Side-chain choices in a minibinder for an SprT-like protein

An arginine stands on a helix of the SprT-like domain-containing protein from Actinomycetes, a long, charged side chain at the edge of a patch rich in alanine and leucine. This patch is the target site for a helical minibinder of 78 residues. All structures and binding effects described here are computed, not measured.

Target sequence: MKREEARVLARSLMDAAGLADWRFRFDHAKRRAGACTHSTRTISLSGPLTDLYDATTIRGVILHEIAHALVGPAHGHDAAWKRAARALGAPDSARLSSSLPAPDAPWVGTCPRCGAKRRLYRAPRRVSSCGMCSRAFDPALILTWEHRGKAASPGRVYERELAALRR

Starting binder sequence: MDFEKLRSLAQSEEQRELVDEFEAIVKSGKPYDEEIEEKLFEKFYKARERSDNEIFYVSLGIAMFLFFEEQGEKAANQ

A model of the two together, with the target as the first chain:
Amino acid sequence: MKREEARVLARSLMDAAGLADWRFRFDHAKRRAGACTHSTRTISLSGPLTDLYDATTIRGVILHEIAHALVGPAHGHDAAWKRAARALGAPDSARLSSSLPAPDAPWVGTCPRCGAKRRLYRAPRRVSSCGMCSRAFDPALILTWEHRGKAASPGRVYERELAALRR
Amino acid sequence: MDFEKLRSLAQSEEQRELVDEFEAIVKSGKPYDEEIEEKLFEKFYKARERSDNEIFYVSLGIAMFLFFEEQGEKAANQ
């Protein structure tokens, strides 16, 4: 999402939530998508992750941080926070979906059925299948891996495991 | 609480009915009732799933959340 679009969206949602006296800013976080800082009354988004994520995802991050602002600093992801998050339409989970891209995560595994992505900083050491399509391991749902946007083998250990599972 | 602002954000009869129902609850002056809160939020979530009017649902959802949280605090202190 373009950063100026995300700023406009964040200001609009914060004003709608009664946070007109709160600031919005971008920061340089590479692994944390957003933050709520009560001491400075500031909601922030990661600039790098905002560049990678779509508008739907960034909206969810903004609403997640707004929920923290509404319930106050004494609350984590407790019942009060979850009620606020649900009223806002934010995800009521403490963590981003594993399908979201991360900066400098060159390994991308893709589900052949649903297209869900798993991102790793290092080559995967174990064969895995899509957990979104099936709770149990399913050889038909084994993730396919790319390195820096090109099809790549994770290595000989992985390929040996893969061959054994496809027998 | 500004119900006319909430209505001005509504884009459907379903959305206007939600505001009317919430307004009636607020203006009734009745003490906190968890069942009333749960039923109103259930209608809210279902209506939200069918709409792209995000500003309306954020605005209404916050107004509802703040009202019922305050009501619940008052009930706990009596």

In the starting model, binder helix 3 rests F41 on target A87 and Y45 on target R86, while its R48 hydrogen-bonds to the target backbone. Binder helix 4 lays I55, V58, I62 and F65 across the patch, between salt bridges from E54 to target R59 and from E69 to target R83. Each variant is compared with the parent sequence, meaning the best design so far.

In the R48Y variant, predicted recognition of the target is poorer than in the parent sequence. Binder R48 donates hydrogen bonds to the backbone of target A87 and L88, near a helix end where exposed carbonyls generally welcome a positive charge. Tyrosine probably cannot reproduce this arrangement, and the variant cannot be placed reliably on the target.

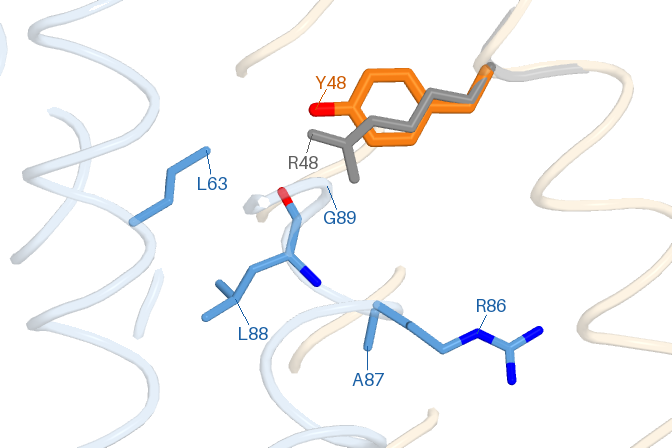
R48Y is laid onto the parent pose near target L63 and R86 to G89, with the old side chain gray, the new one orange and target residues blue. Dashes in these pictures mark polar contacts in a single prediction; some don't hold up in repeat predictions, and the text doesn't count them.

Under R48I with G61F, the interface is expected to become weaker. Isoleucine cannot make the side-chain hydrogen bonds of arginine, and phenylalanine adds a large ring where binder G61 only grazes target A87. The binding mode becomes uncertain, and either substitution could be responsible.

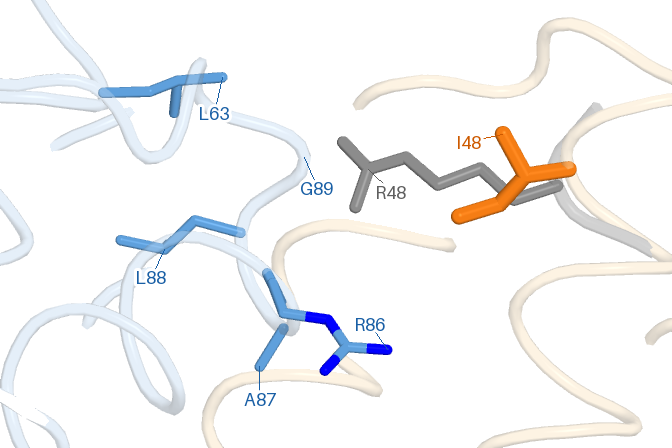
R48I is overlaid on the parent pose beside target L63 and R86 to G89.

On the matter of Y57L with G61L, modelled binding suffers. Both original residues lie on binder helix 4 and just brush target A87. A light contact need not mean spare room, since glycine may be what lets the helices approach closely, but there is no dependable model of this complex to confirm that.

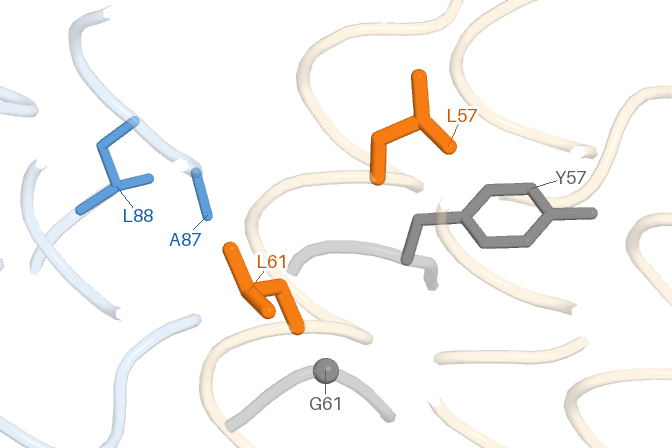
G61L and Y57L appear with target A87 and L88.

The prediction for Y45D with G61A is a setback. Aspartate might seem a natural partner for target R86, but it removes the broad ring that binder Y45 lays against that arginine. Alanine also adds a methyl group near target A87. The variant has no well-defined placement, and the two effects cannot be separated.

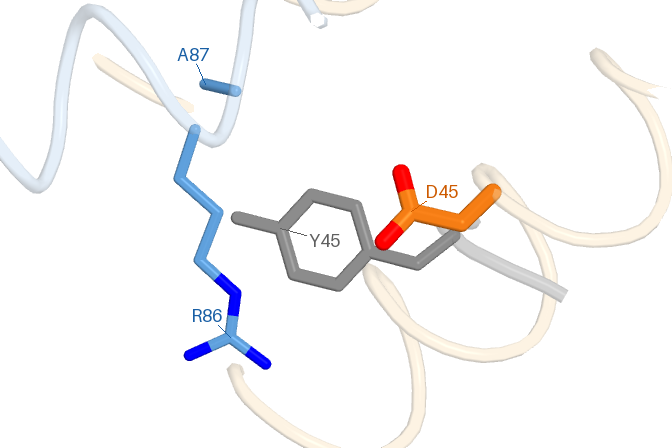
Y45D appears with target R86 and A87.

In the variant combining G61L and F65L, computed recognition is poorer than in the parent sequence. Binder F65 lies against target R83 and A84, and leucine offers less flat surface to cover them. Crowding at binder position 61 is also plausible, although the docking is too uncertain to tell.

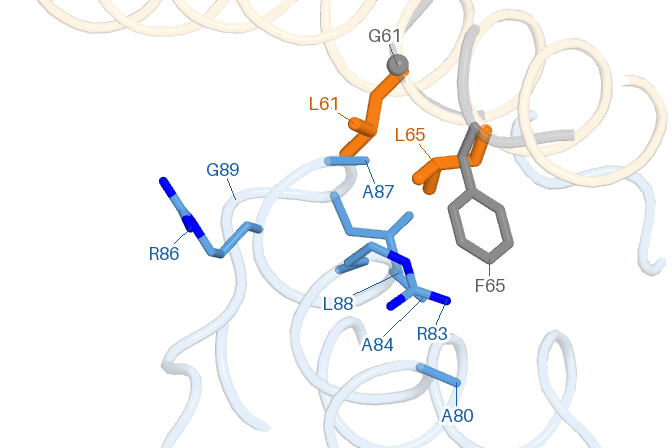
F65L and G61L are laid onto the parent pose near target residues including R83, A84 and A87.

Under Y45G with F65A, the interface is predicted to weaken. The binder gives up the rings that cover target R86, R83 and A84, and glycine may also loosen helix 3. No trustworthy bound arrangement emerges. None of the substitutions so far is kept, so the starting design remains the parent sequence.

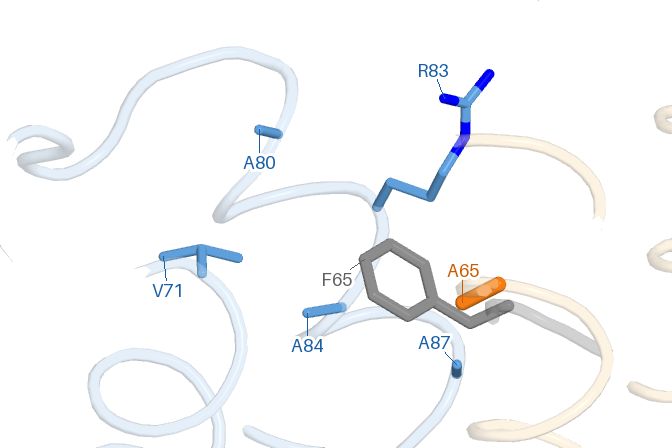
F65A appears with target V71, A80, R83, A84 and A87.

With G72R, predicted binding improves greatly. Binder G72, on helix 4, has no lasting contact with the target, whereas the new arginine lies against target R83. Two positive charges would ordinarily repel, but arginines can stack their flat ends, and binder E69 may offset the charge through its salt bridge to the same target residue.

The model also shifts elsewhere. Binder S59 gains a hydrogen bond to the backbone of target A16, binder F65 reaches target V71, and binder R48 moves a backbone hydrogen bond from target L88 to R86. Replacing glycine may additionally steady the helix. G72R is carried forward into the parent sequence.

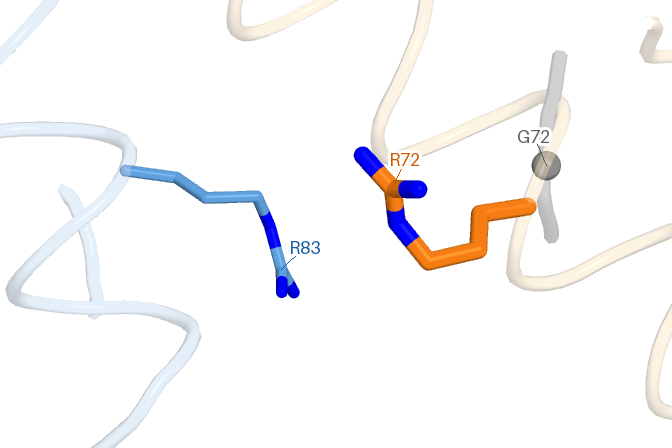
G72R appears with target R83.

For E35K, the computed result is an essentially neutral change. This position on binder helix 3 makes no persistent target contact with either charge, which probably explains the indifference. The parent sequence keeps E35.

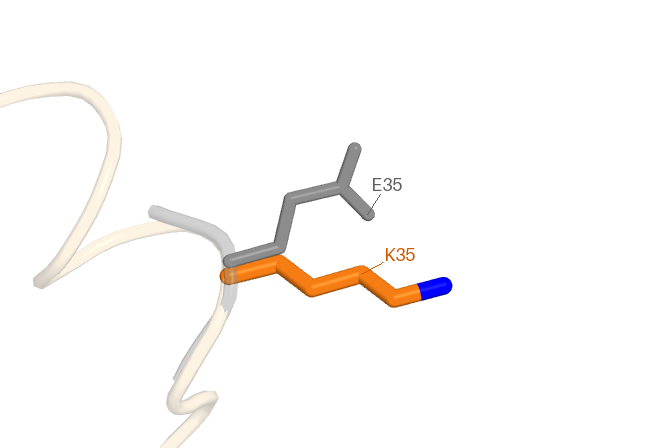
E35K is shown with no target residue near enough to draw.

In the F41W variant, recognition is predicted to be poorer than in the parent sequence. Either ring rests on target A87, but with tryptophan, binder S59 loses its hydrogen bond to target A16. Binder R48 also switches from the backbone of target R86 back to L88, while binder Y45 bonds to the R86 backbone. The larger ring may nudge the binder into a less favorable seating, and F41 stays.

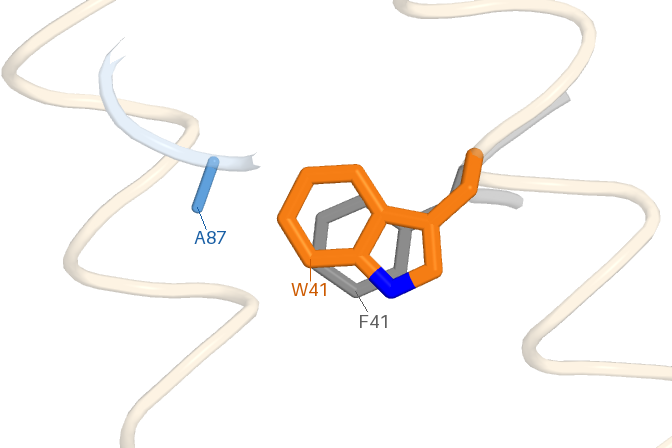
F41W appears with target A87.

Under S59R with R72V, the interface is expected to become far weaker. Arginine at binder position 59 leans on target A16 without the backbone hydrogen bond that serine makes, and valine at position 72 no longer holds contact with target R83. Binder I55 also leaves target S12. Both substitutions may contribute, and neither is kept.

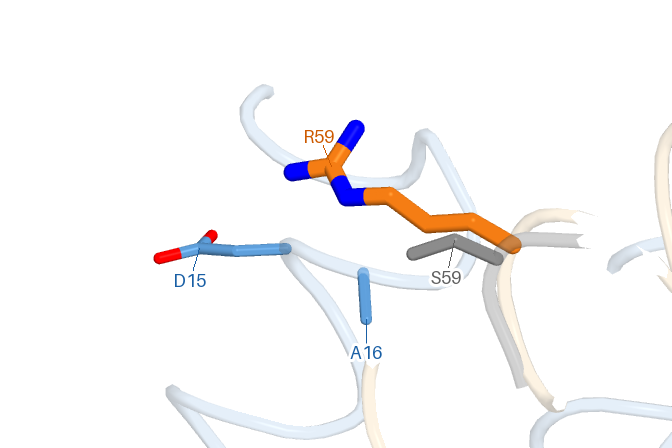
Binder S59R appears with target D15 and A16.

On the matter of S59N alone, modelled binding suffers severely. Asparagine is polar like serine, yet it only skims target A16 and the hydrogen bond disappears. Binder E54 loses contact with target L13, and binder I55 with target S12 and A16. This suggests that even a modestly larger side chain lifts this end of helix 4 away, and S59 is retained.

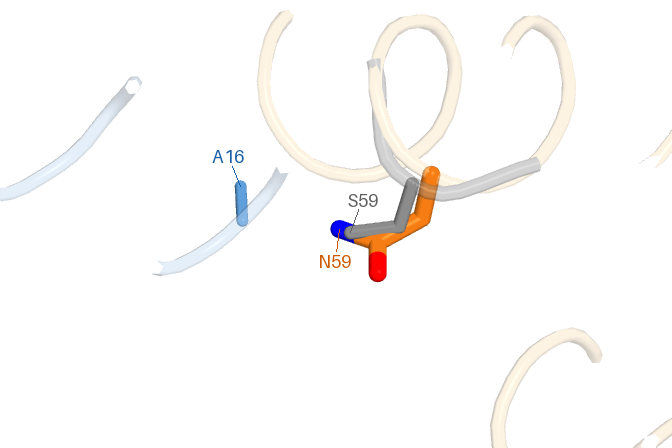
S59N appears with target A16.

The prediction for E35K with Y57F amounts to a neutral change. Binder position 35 still has no steady partner, and phenylalanine at position 57 brushes target A87 as lightly as tyrosine does. The hydroxyl therefore seems dispensable. The parent sequence is left unchanged.

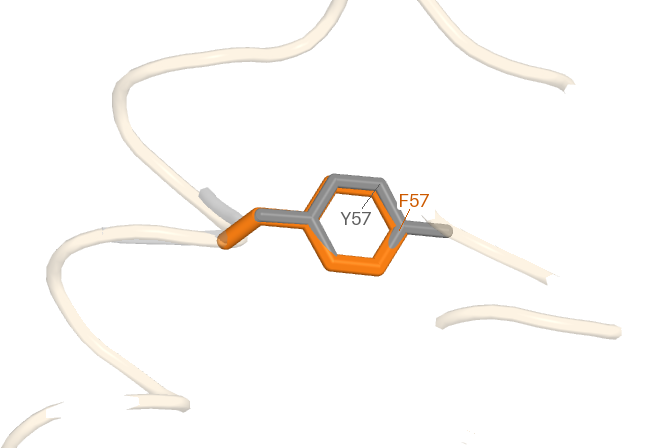
Y57F is shown with no target residue within drawing range.

In the variant pairing S59Q with R72K, computed recognition is far poorer than in the parent sequence. Glutamine touches target A16 without the hydrogen bond, and binder I55 again loses target S12. Lysine keeps a positive charge near target R83 but does not lie against it, so it may incur repulsion without the compensating contact. The share of each substitution is unknown, and both are dropped.

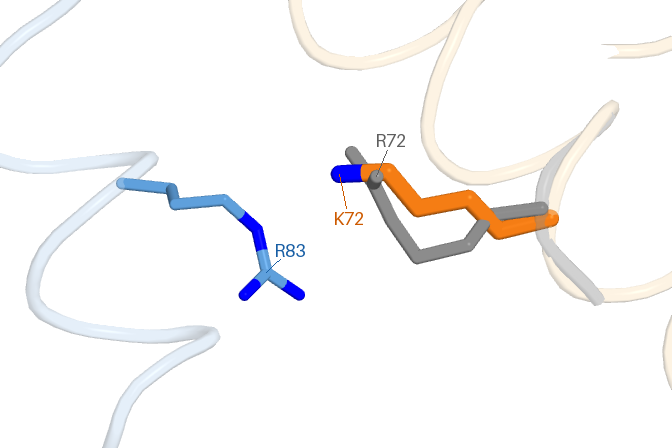
R72K appears with target R83.

Under F67Y, the modelled interface becomes neither appreciably stronger nor weaker. Although this residue belongs to binder helix 4, neither ring engages the target consistently, so the added hydroxyl has no evident partner there. F67 remains.

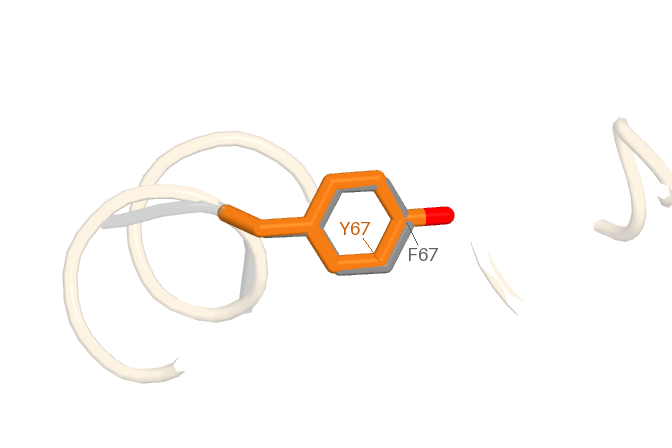
F67Y is shown with no target residue close enough to include.

With Y57F and I62S together, predicted binding improves greatly. Binder position 57 still only grazes target A87. Binder I62 contacts target A17, L70 and L88, whereas serine keeps only A17, and binder F65 now extends its contact to target L70.

Because Y57F appears neutral alongside E35K, I62S is the likelier cause, although it is not tested alone. Trading a hydrophobic contact for serine would usually be costly, and the contacts explain the gain only in part. One inference is that the smaller side chain lets helix 4 settle more closely. Both substitutions are carried forward.

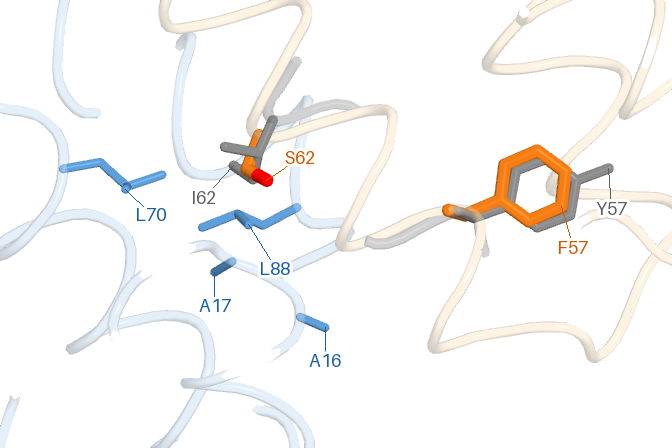
I62S and Y57F appear with target A16, A17, L70 and L88.

The best design overall thus carries Y57F, I62S and G72R. Its interface is modelled with confidence, and it is predicted to bind far better than the starting design.

Final binder sequence: MDFEKLRSLAQSEEQRELVDEFEAIVKSGKPYDEEIEEKLFEKFYKARERSDNEIFFVSLGSAMFLFFEEQREKAANQ

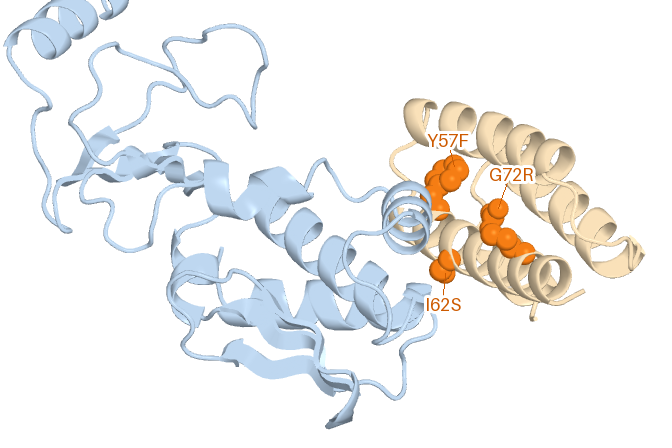
The whole final complex shows the target in pale blue and the binder in pale orange, with the Y57F, I62S and G72R side chains as orange spheres.

For this target, the predictions favor small side chains in the middle of the binding face and larger ones around them. On binder helix 4, that means serine at 59 to hydrogen-bond with the backbone of target A16 and, probably, serine at 62 against target A17. Nearby, aliphatic I55 and V58 cover target S12, A16 and A17, while the ring of binder F65 spans target L70, V71, R83 and A84. At the edges, the favored design pairs acidic E54 with target R59, and both E69 and an arginine at 72 with target R83. On binder helix 3, it keeps aromatic F41 and Y45 over target A87 and R86, with an arginine at 48 to bond to their backbone.

The predictions argue against enlarging binder S59, putting tryptophan at 41 or replacing R48. Less certainly, since these changes come only in pairs, they also disfavor adding a side chain at G61 or removing the rings at 45 and 65. The substitutions tried at binder positions 35 and 67, which lack steady target contact, bring no expected benefit.